# Minibinder variants against a Nonlabens DinB superfamily protein

The target was a DinB superfamily protein from Nonlabens, possibly a single domain of it. Its site comprised a largely hydrophobic helix, the long loop after it, and a neighbouring pocket of nonpolar residues and histidines.

Target sequence: MKNPLQKQFDQLESYFEKGDLVAPSVSAQGIYWHVDHSLRILEGVPEMMRQSKPEDYKPKSSLIKFVIMNTGWMPRGKGKSPKHVLPEDHLLDKEHIARRMDHAFHQINTIKDLDDDSFMRHPLFGSLNKKETVKFLTIHTNHHLKIMRDIVNKKVS

Starting 65-residue binder: DPDSPAGKRRPAAGLERYFDGEYNLSEETRERLIRAAYTDFEEFAALALEIDRRKAGDPDLEVLF

In silico complex, binder last:
Amino acid sequence: MKNPLQKQFDQLESYFEKGDLVAPSVSAQGIYWHVDHSLRILEGVPEMMRQSKPEDYKPKSSLIKFVIMNTGWMPRGKGKSPKHVLPEDHLLDKEHIARRMDHAFHQINTIKDLDDDSFMRHPLFGSLNKKETVKFLTIHTNHHLKIMRDIVNKKVS
Amino acid sequence: DPDSPAGKRRPAAGLERYFDGEYNLSEETRERLIRAAYTDFEEFAALALEIDRRKAGDPDLEVLF
Repeated sequence: MKNPLQKQFDQLESYFEKGDLVAPSVSAQGIYWHVDHSLRILEGVPEMMRQSKPEDYKPKSSLIKFVIMNTGWMPRGKGKSPKHVLPEDHLLDKEHIARRMDHAFHQINTIKDLDDDSFMRHPLFGSLNKKETVKFLTIHTNHHLKIMRDIVNKKVS
Repeated sequence: DPDSPAGKRRPAAGLERYFDGEYNLSEETRERLIRAAYTDFEEFAALALEIDRRKAGDPDLEVLF
């Protein structure tokens, strides 16, 4: 049975196949941006977890972490993303995104083999162990899937 | 669809206990958070983020959105 991330990966692929639709009233960015941004996080976080060391674990209290993790909802247009997960305009084409999609697919499939105490680091959320990381990735990916759903819905009308 | 924790008074009280240690929020700020959680979830999230950035001493602190 597919886990939530595998199901969401299929959805990212489905939106990618629709082309780079844009609806400025919904988002300043088009489908390719949202797919590529999601993929950069999905491919990078498993590697961060794999490289994590127990002595570097730094738990944090975070009010926004509590809100997001308990509700599954992220506010739109309120956050600032680290530069390394922001899409680069010259790489927002079908071929570059397809290669990232293949890489992200293989990376998310490695998560099951990671130690339960491995973690990602988040500047605001602190260290998130394996279970918390999977939950966060699911919430983050769903956030962008909902934006892309709204872009597509705007174009159909 | 925005999520609404409407009718979840006990979750709001649990939220209050979560804030007590490190946050040291004024009663006014705490009441704003709880009220926003019931009535305006986007304001709730924005206020939570602002408080976290202030606590960190970095108004531009990055969040993976």

The binder's three helices covered target L63, I64, F66, V67 and W73. Its tail ran along target K80 to P82 and placed binder L64 in the pocket, against target P82, V85, H122 and F136. All structures and binding effects here came from computation rather than measurement. Each variant was compared with the parent sequence, the best design up to that point, and mutations always refer to the binder.

1. E42D+F44R+A48R+L64P seemed to diminish predicted affinity greatly, and was dropped. In the parent sequence, binder E42 touched target W73, binder F44 and A48 covered target L63, I64 and V67, and binder L64 filled the pocket. The variant could not be placed reliably. Arginines on a nonpolar surface and proline in the tail were both plausible causes.

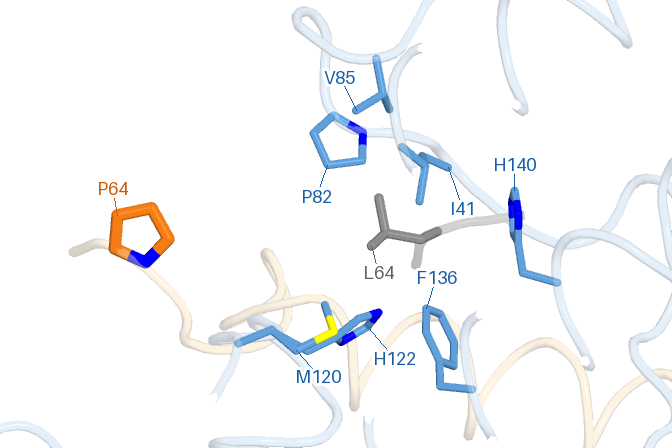
L64P laid onto the parent's pose near target P82, V85, H122 and F136, with the old side chain gray, the new one orange and target residues blue. Only one of the repeated predictions is pictured each time, with dashes for its possible hydrogen bonds; the description keeps to bonds found in a majority of the models.

2. With P11I+E42M in this binder, predicted binding went up, and the variant became the parent sequence. Binder I11 reached target W73, where proline had made no stable contact, while position 42 moved from target W73 to P75, R76 and K78. Added hydrophobic contact may have outweighed the contacts lost by binder L15 and Y23, though neither mutation was tested alone.

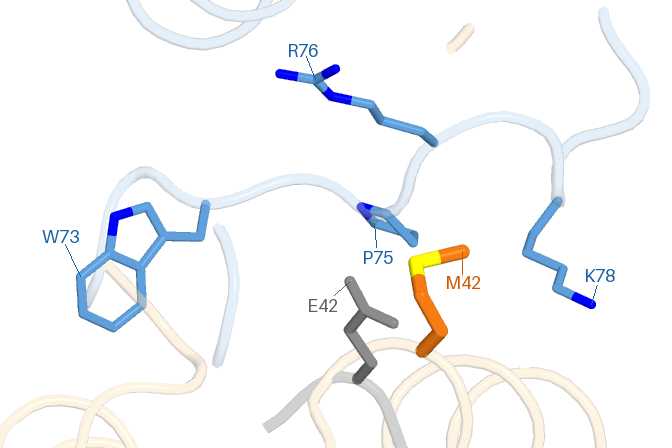
E42M with target W73, P75, R76 and K78.

3. The predicted change in binding for F41N+F65I was a large increase, and both were carried forward. Binder N41 lay against target T71 and W73, giving up M74 and P75. Binder I65 kept the backbone hydrogen bonds to target H37 and S81 and exchanged target I68 for H143. Binder I11 and L15 settled onto target F66, so the smaller side chains may have let the binder seat differently.

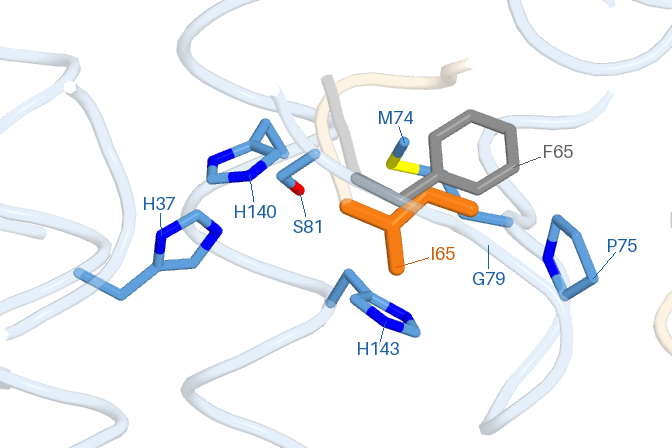
F65I with target H37, M74, P75, S81 and H143.

4. In the modelling, I11M+A48K appeared to compromise binding severely, and the parent sequence stayed. Binder I11 had contacted target F66 and N70, and binder A48 had nestled among target L63, I64 and V67. No dependable pose emerged, but a long, charged lysine probably fitted poorly in the space a methyl group had occupied.

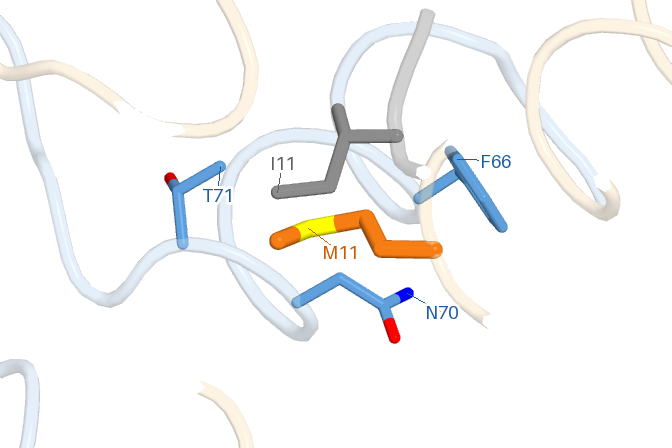
I11M with target F66, N70 and T71.

5. For the modelled complex, N41F+L64P was a strongly affinity-reducing change and was discarded. Binder F41 regained target M74 and P75, while binder I11 and L15 left target F66. Binder P64 retained only target H122 and P123, losing I41, P82, V85 and F136. An underfilled pocket was a likely cause, although this variant could not separate the two mutations.

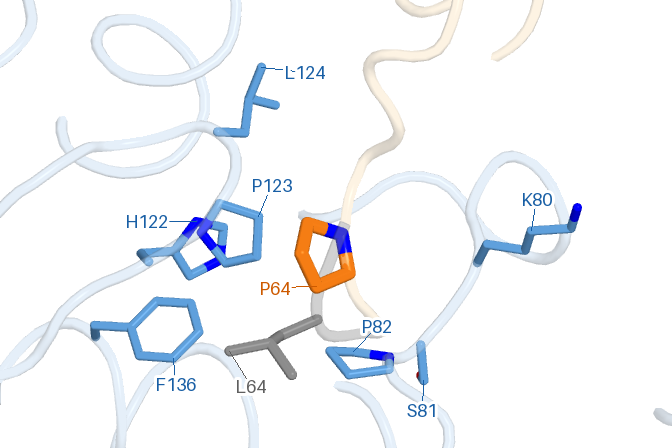
L64P with target P82, H122, P123 and F136.

6. L15D+Y18L seemed to diminish computed affinity sharply and was not kept. Binder L15 and Y18 had together covered target F66, with the tyrosine also reaching target S62 and L63. The variant's placement was uncertain. Putting a carboxylate beside a phenyl ring while shrinking its neighbour presumably spoiled this hydrophobic patch.

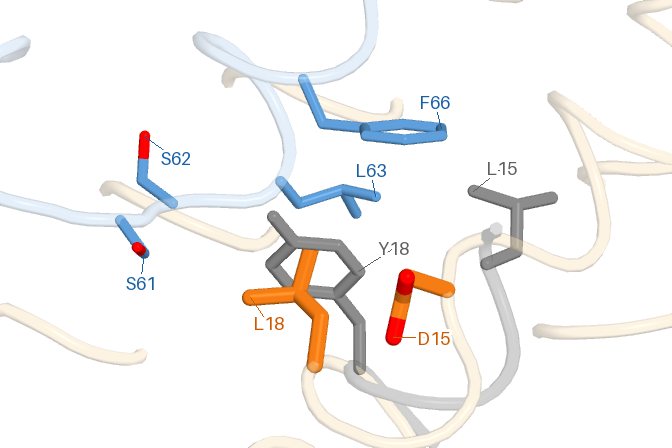
Y18L and L15D with target S61, S62, L63 and F66.

7. When N41F+M42E+F44L+R53L was made, predicted binding went up, giving a new parent sequence. Binder E42 formed a salt bridge with target R76, which methionine had only rested against. Binder F41 kept target T71 and W73, and binder L44 kept target V67 but not T71. Position 53 lost a hydrogen bond to the target K78 backbone and only grazed target L124. The charge pair may have helped, but was not isolated. The tolerance of F41 here pointed to proline as the problem in variant 5.

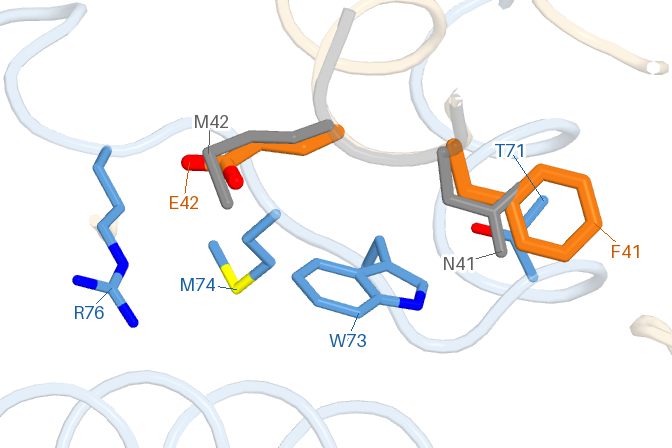
M42E and N41F with target T71, W73, M74 and R76.

8. The computed change in binding for E62R+L64H was negligible, so the parent sequence stood. Binder H64 kept leucine's pocket contacts except target V85, suggesting that a ring could fill much of the same space. Binder R62 added target K80 and K83 to S81 and P82, but repulsion from K83 may have offset any benefit.

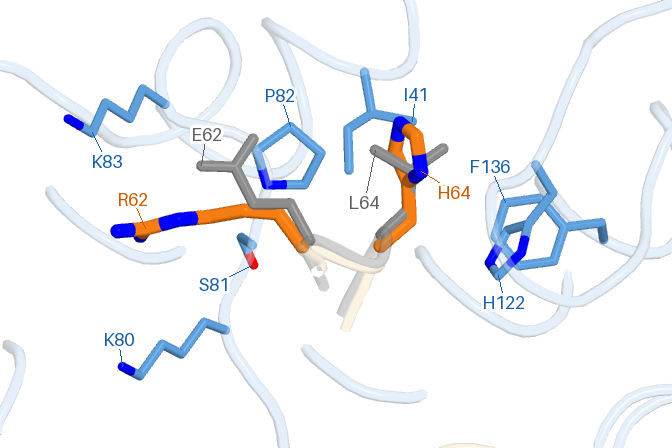
L64H and E62R with target I41, P82, K83, H122 and F136.

9. By prediction, A46E+A48F appeared to compromise binding heavily, and it was set aside. Binder A46 had only brushed target P75, whereas binder A48 sat closely against target L63, I64 and V67. Without a reliable pose the cause was uncertain, but crowding at position 48 seemed likely, even with a hydrophobic replacement.

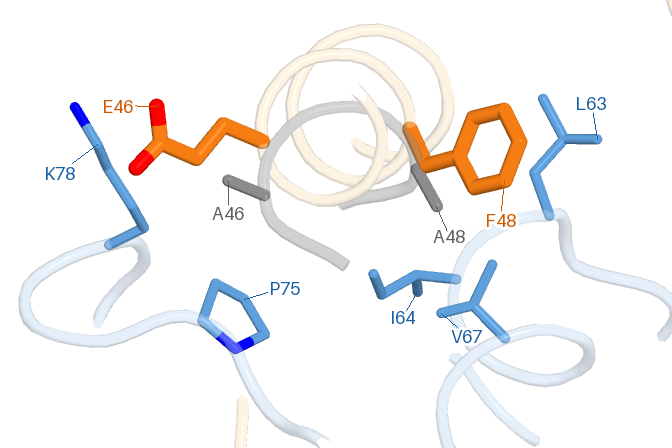
A48F and A46E with target L63, I64, V67 and P75.

10. In the computed complex, F41R+V63A was roughly affinity-neutral and was not adopted. Binder R41 still lay against target W73 and hydrogen-bonded to the target T71 backbone. Binder A63 lost target S81 and H122 but kept target L124 and the backbone pairing with target K80, an interaction that needs no particular side chain.

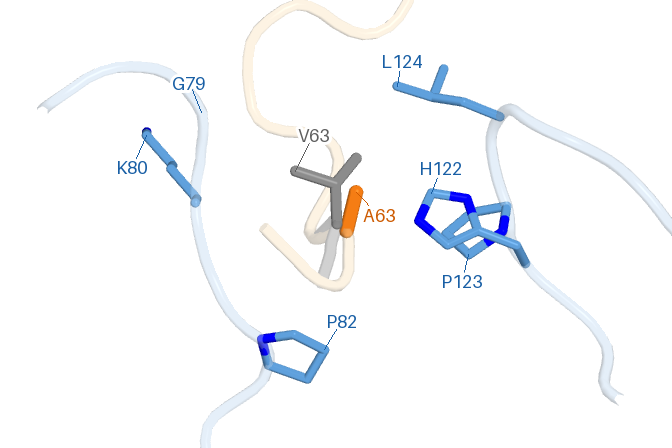
V63A with target K80, H122, P123 and L124.

11. Y18F+L44F+L64D+I65W seemed to leave predicted affinity intact, and the parent sequence was retained. Binder F18 kept tyrosine's contacts, suggesting the hydroxyl was dispensable, and binder F44 added target T71. The tail rearranged: binder D64 left the pocket for target G79, K80 and S81, while binder W65 took its place against target I41, P82, V85 and H122. This exchange probably compensated for the missing leucine.

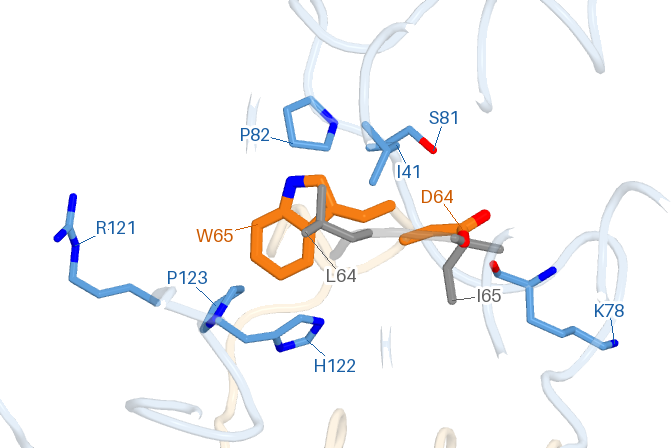
I65W and L64D with target I41, S81, P82, H122 and P123.

12. With A46G+A48Y+A56F+V63I, modelled binding went far down, and the variant was dropped. Binder G46 remained peripheral, F56 made no lasting contact, and I63 kept its pairing with target K80. Binder Y48 touched the same residues as alanine, but binder D52 lost hydrogen bonds to target S62 and L63, and binder L33 lost target L63. The ring may have wedged the surfaces apart, and glycine may have weakened the helix.

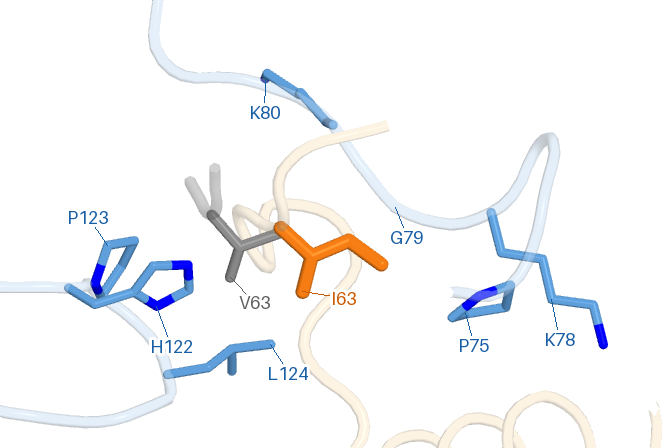
V63I with target G79, K80, H122 and L124.

13. The predicted change in binding for Y23F+L33A+F41S+D60N was a decrease, so none was kept. Binder positions 23 and 33 both let go of target L63, binder S41 kept only target W73, and binder N60 made a hydrogen bond to target K80 in place of a salt bridge. Binder Y18 also left target S62 and F66. Several modest losses may have added up.

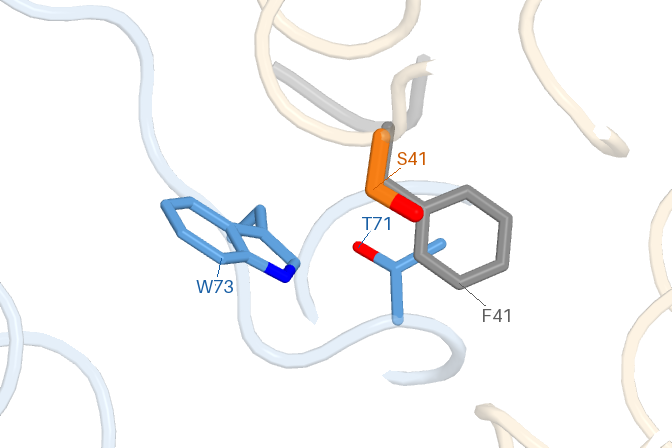
F41S with target T71 and W73.

14. In the calculations, L15I+V63W appeared to be neutral, leaving the parent sequence unchanged. Binder I15 held target F66 and added target L63. Binder W63 turned from target H122 and L124 toward G79 but preserved the pairing with target K80, again suggesting that backbone mattered more than side chain there.

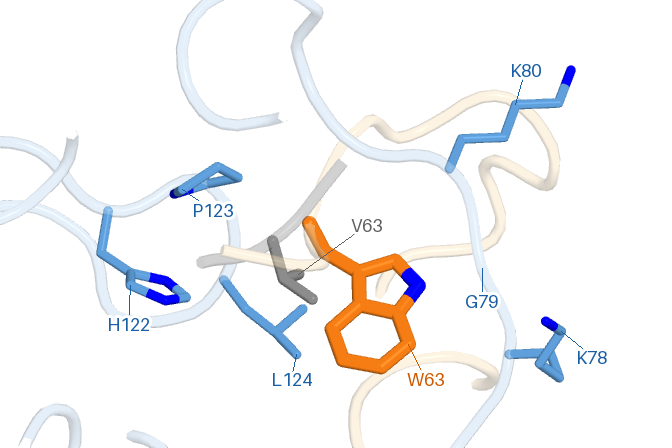
V63W with target G79, K80, H122 and L124.

15. For the binder on this target, Y18E+D60W was predicted to be affinity-reducing and was discarded. Binder E18 hydrogen-bonded to target S61 but put a charge beside target L63 and F66, where a ring had been. Binder W60 scarcely reached target K80, and the salt bridge was gone. Either change could have explained the decline.

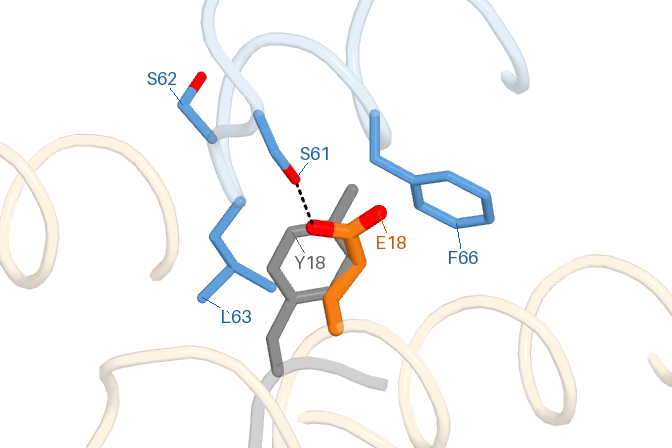
Y18E with target S61, S62, L63 and F66.

16. I11V+E42V seemed to leave computed affinity about the same and was not carried forward. Binder V11 kept target T71 but lost N70. Binder V42 gave up the salt bridge yet lay against target W73, P75 and R76, so nonpolar contact could apparently stand in for the charge pair.

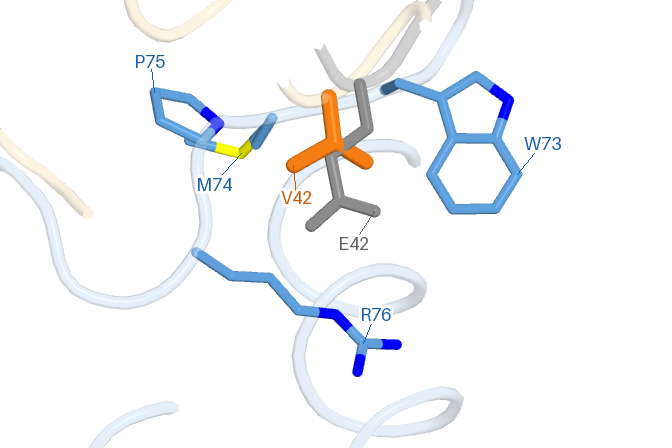
E42V with target W73, M74, P75 and R76.

17. When Y23Q+D52V was introduced, predicted binding stayed put, as did the parent sequence. Binder Q23 lost tyrosine's hold on target L63. Binder V52 touched only target I64, without aspartate's hydrogen bonds to target S62 and the L63 and I64 backbone. The contacts did not explain why these losses cost so little.

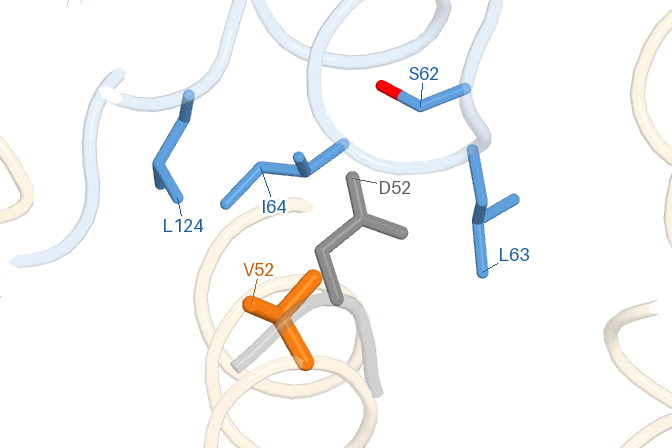
D52V with target S62, L63, I64 and L124.

The best design overall was variant 7, predicted to bind far better than the start. Its net mutations were P11I+F44L+R53L+F65I, since positions 41 and 42 had returned to their starting residues.

Final sequence: DPDSPAGKRRIAAGLERYFDGEYNLSEETRERLIRAAYTDFEELAALALEIDLRKAGDPDLEVLI

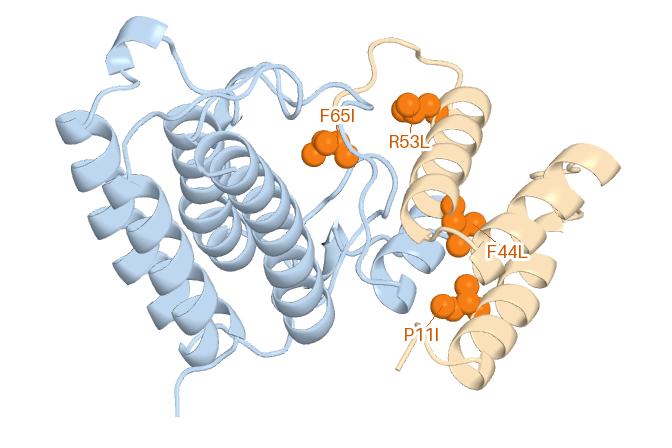
The whole final complex, with the target pale blue, the binder pale orange and side chains that differ from the start as orange spheres.

The predictions favored a close hydrophobic fit over target L63, I64, F66 and V67. That meant alanine at binder position 48, leucine or isoleucine at 15, an aromatic ring at 18, and leucine or phenylalanine at 44, with isoleucine or valine nearby at 11. In the tail, they favored an acid at 60 facing target K80, backbone pairing at 63, and a sizeable residue in the pocket around target P82 and H122. Leucine or histidine at 64 served alongside I65, as did tryptophan at 65 alongside D64. Binder positions 41, 42 and 63 accepted varied side chains.

The predictions disfavored larger residues at binder position 48, proline at 64, acids at 15 or 18, and loss of D60. Each of these occurred alongside other mutations, so these remained inferences, best supported at position 48, where every variant carrying arginine, lysine, phenylalanine or tyrosine was predicted to bind far worse.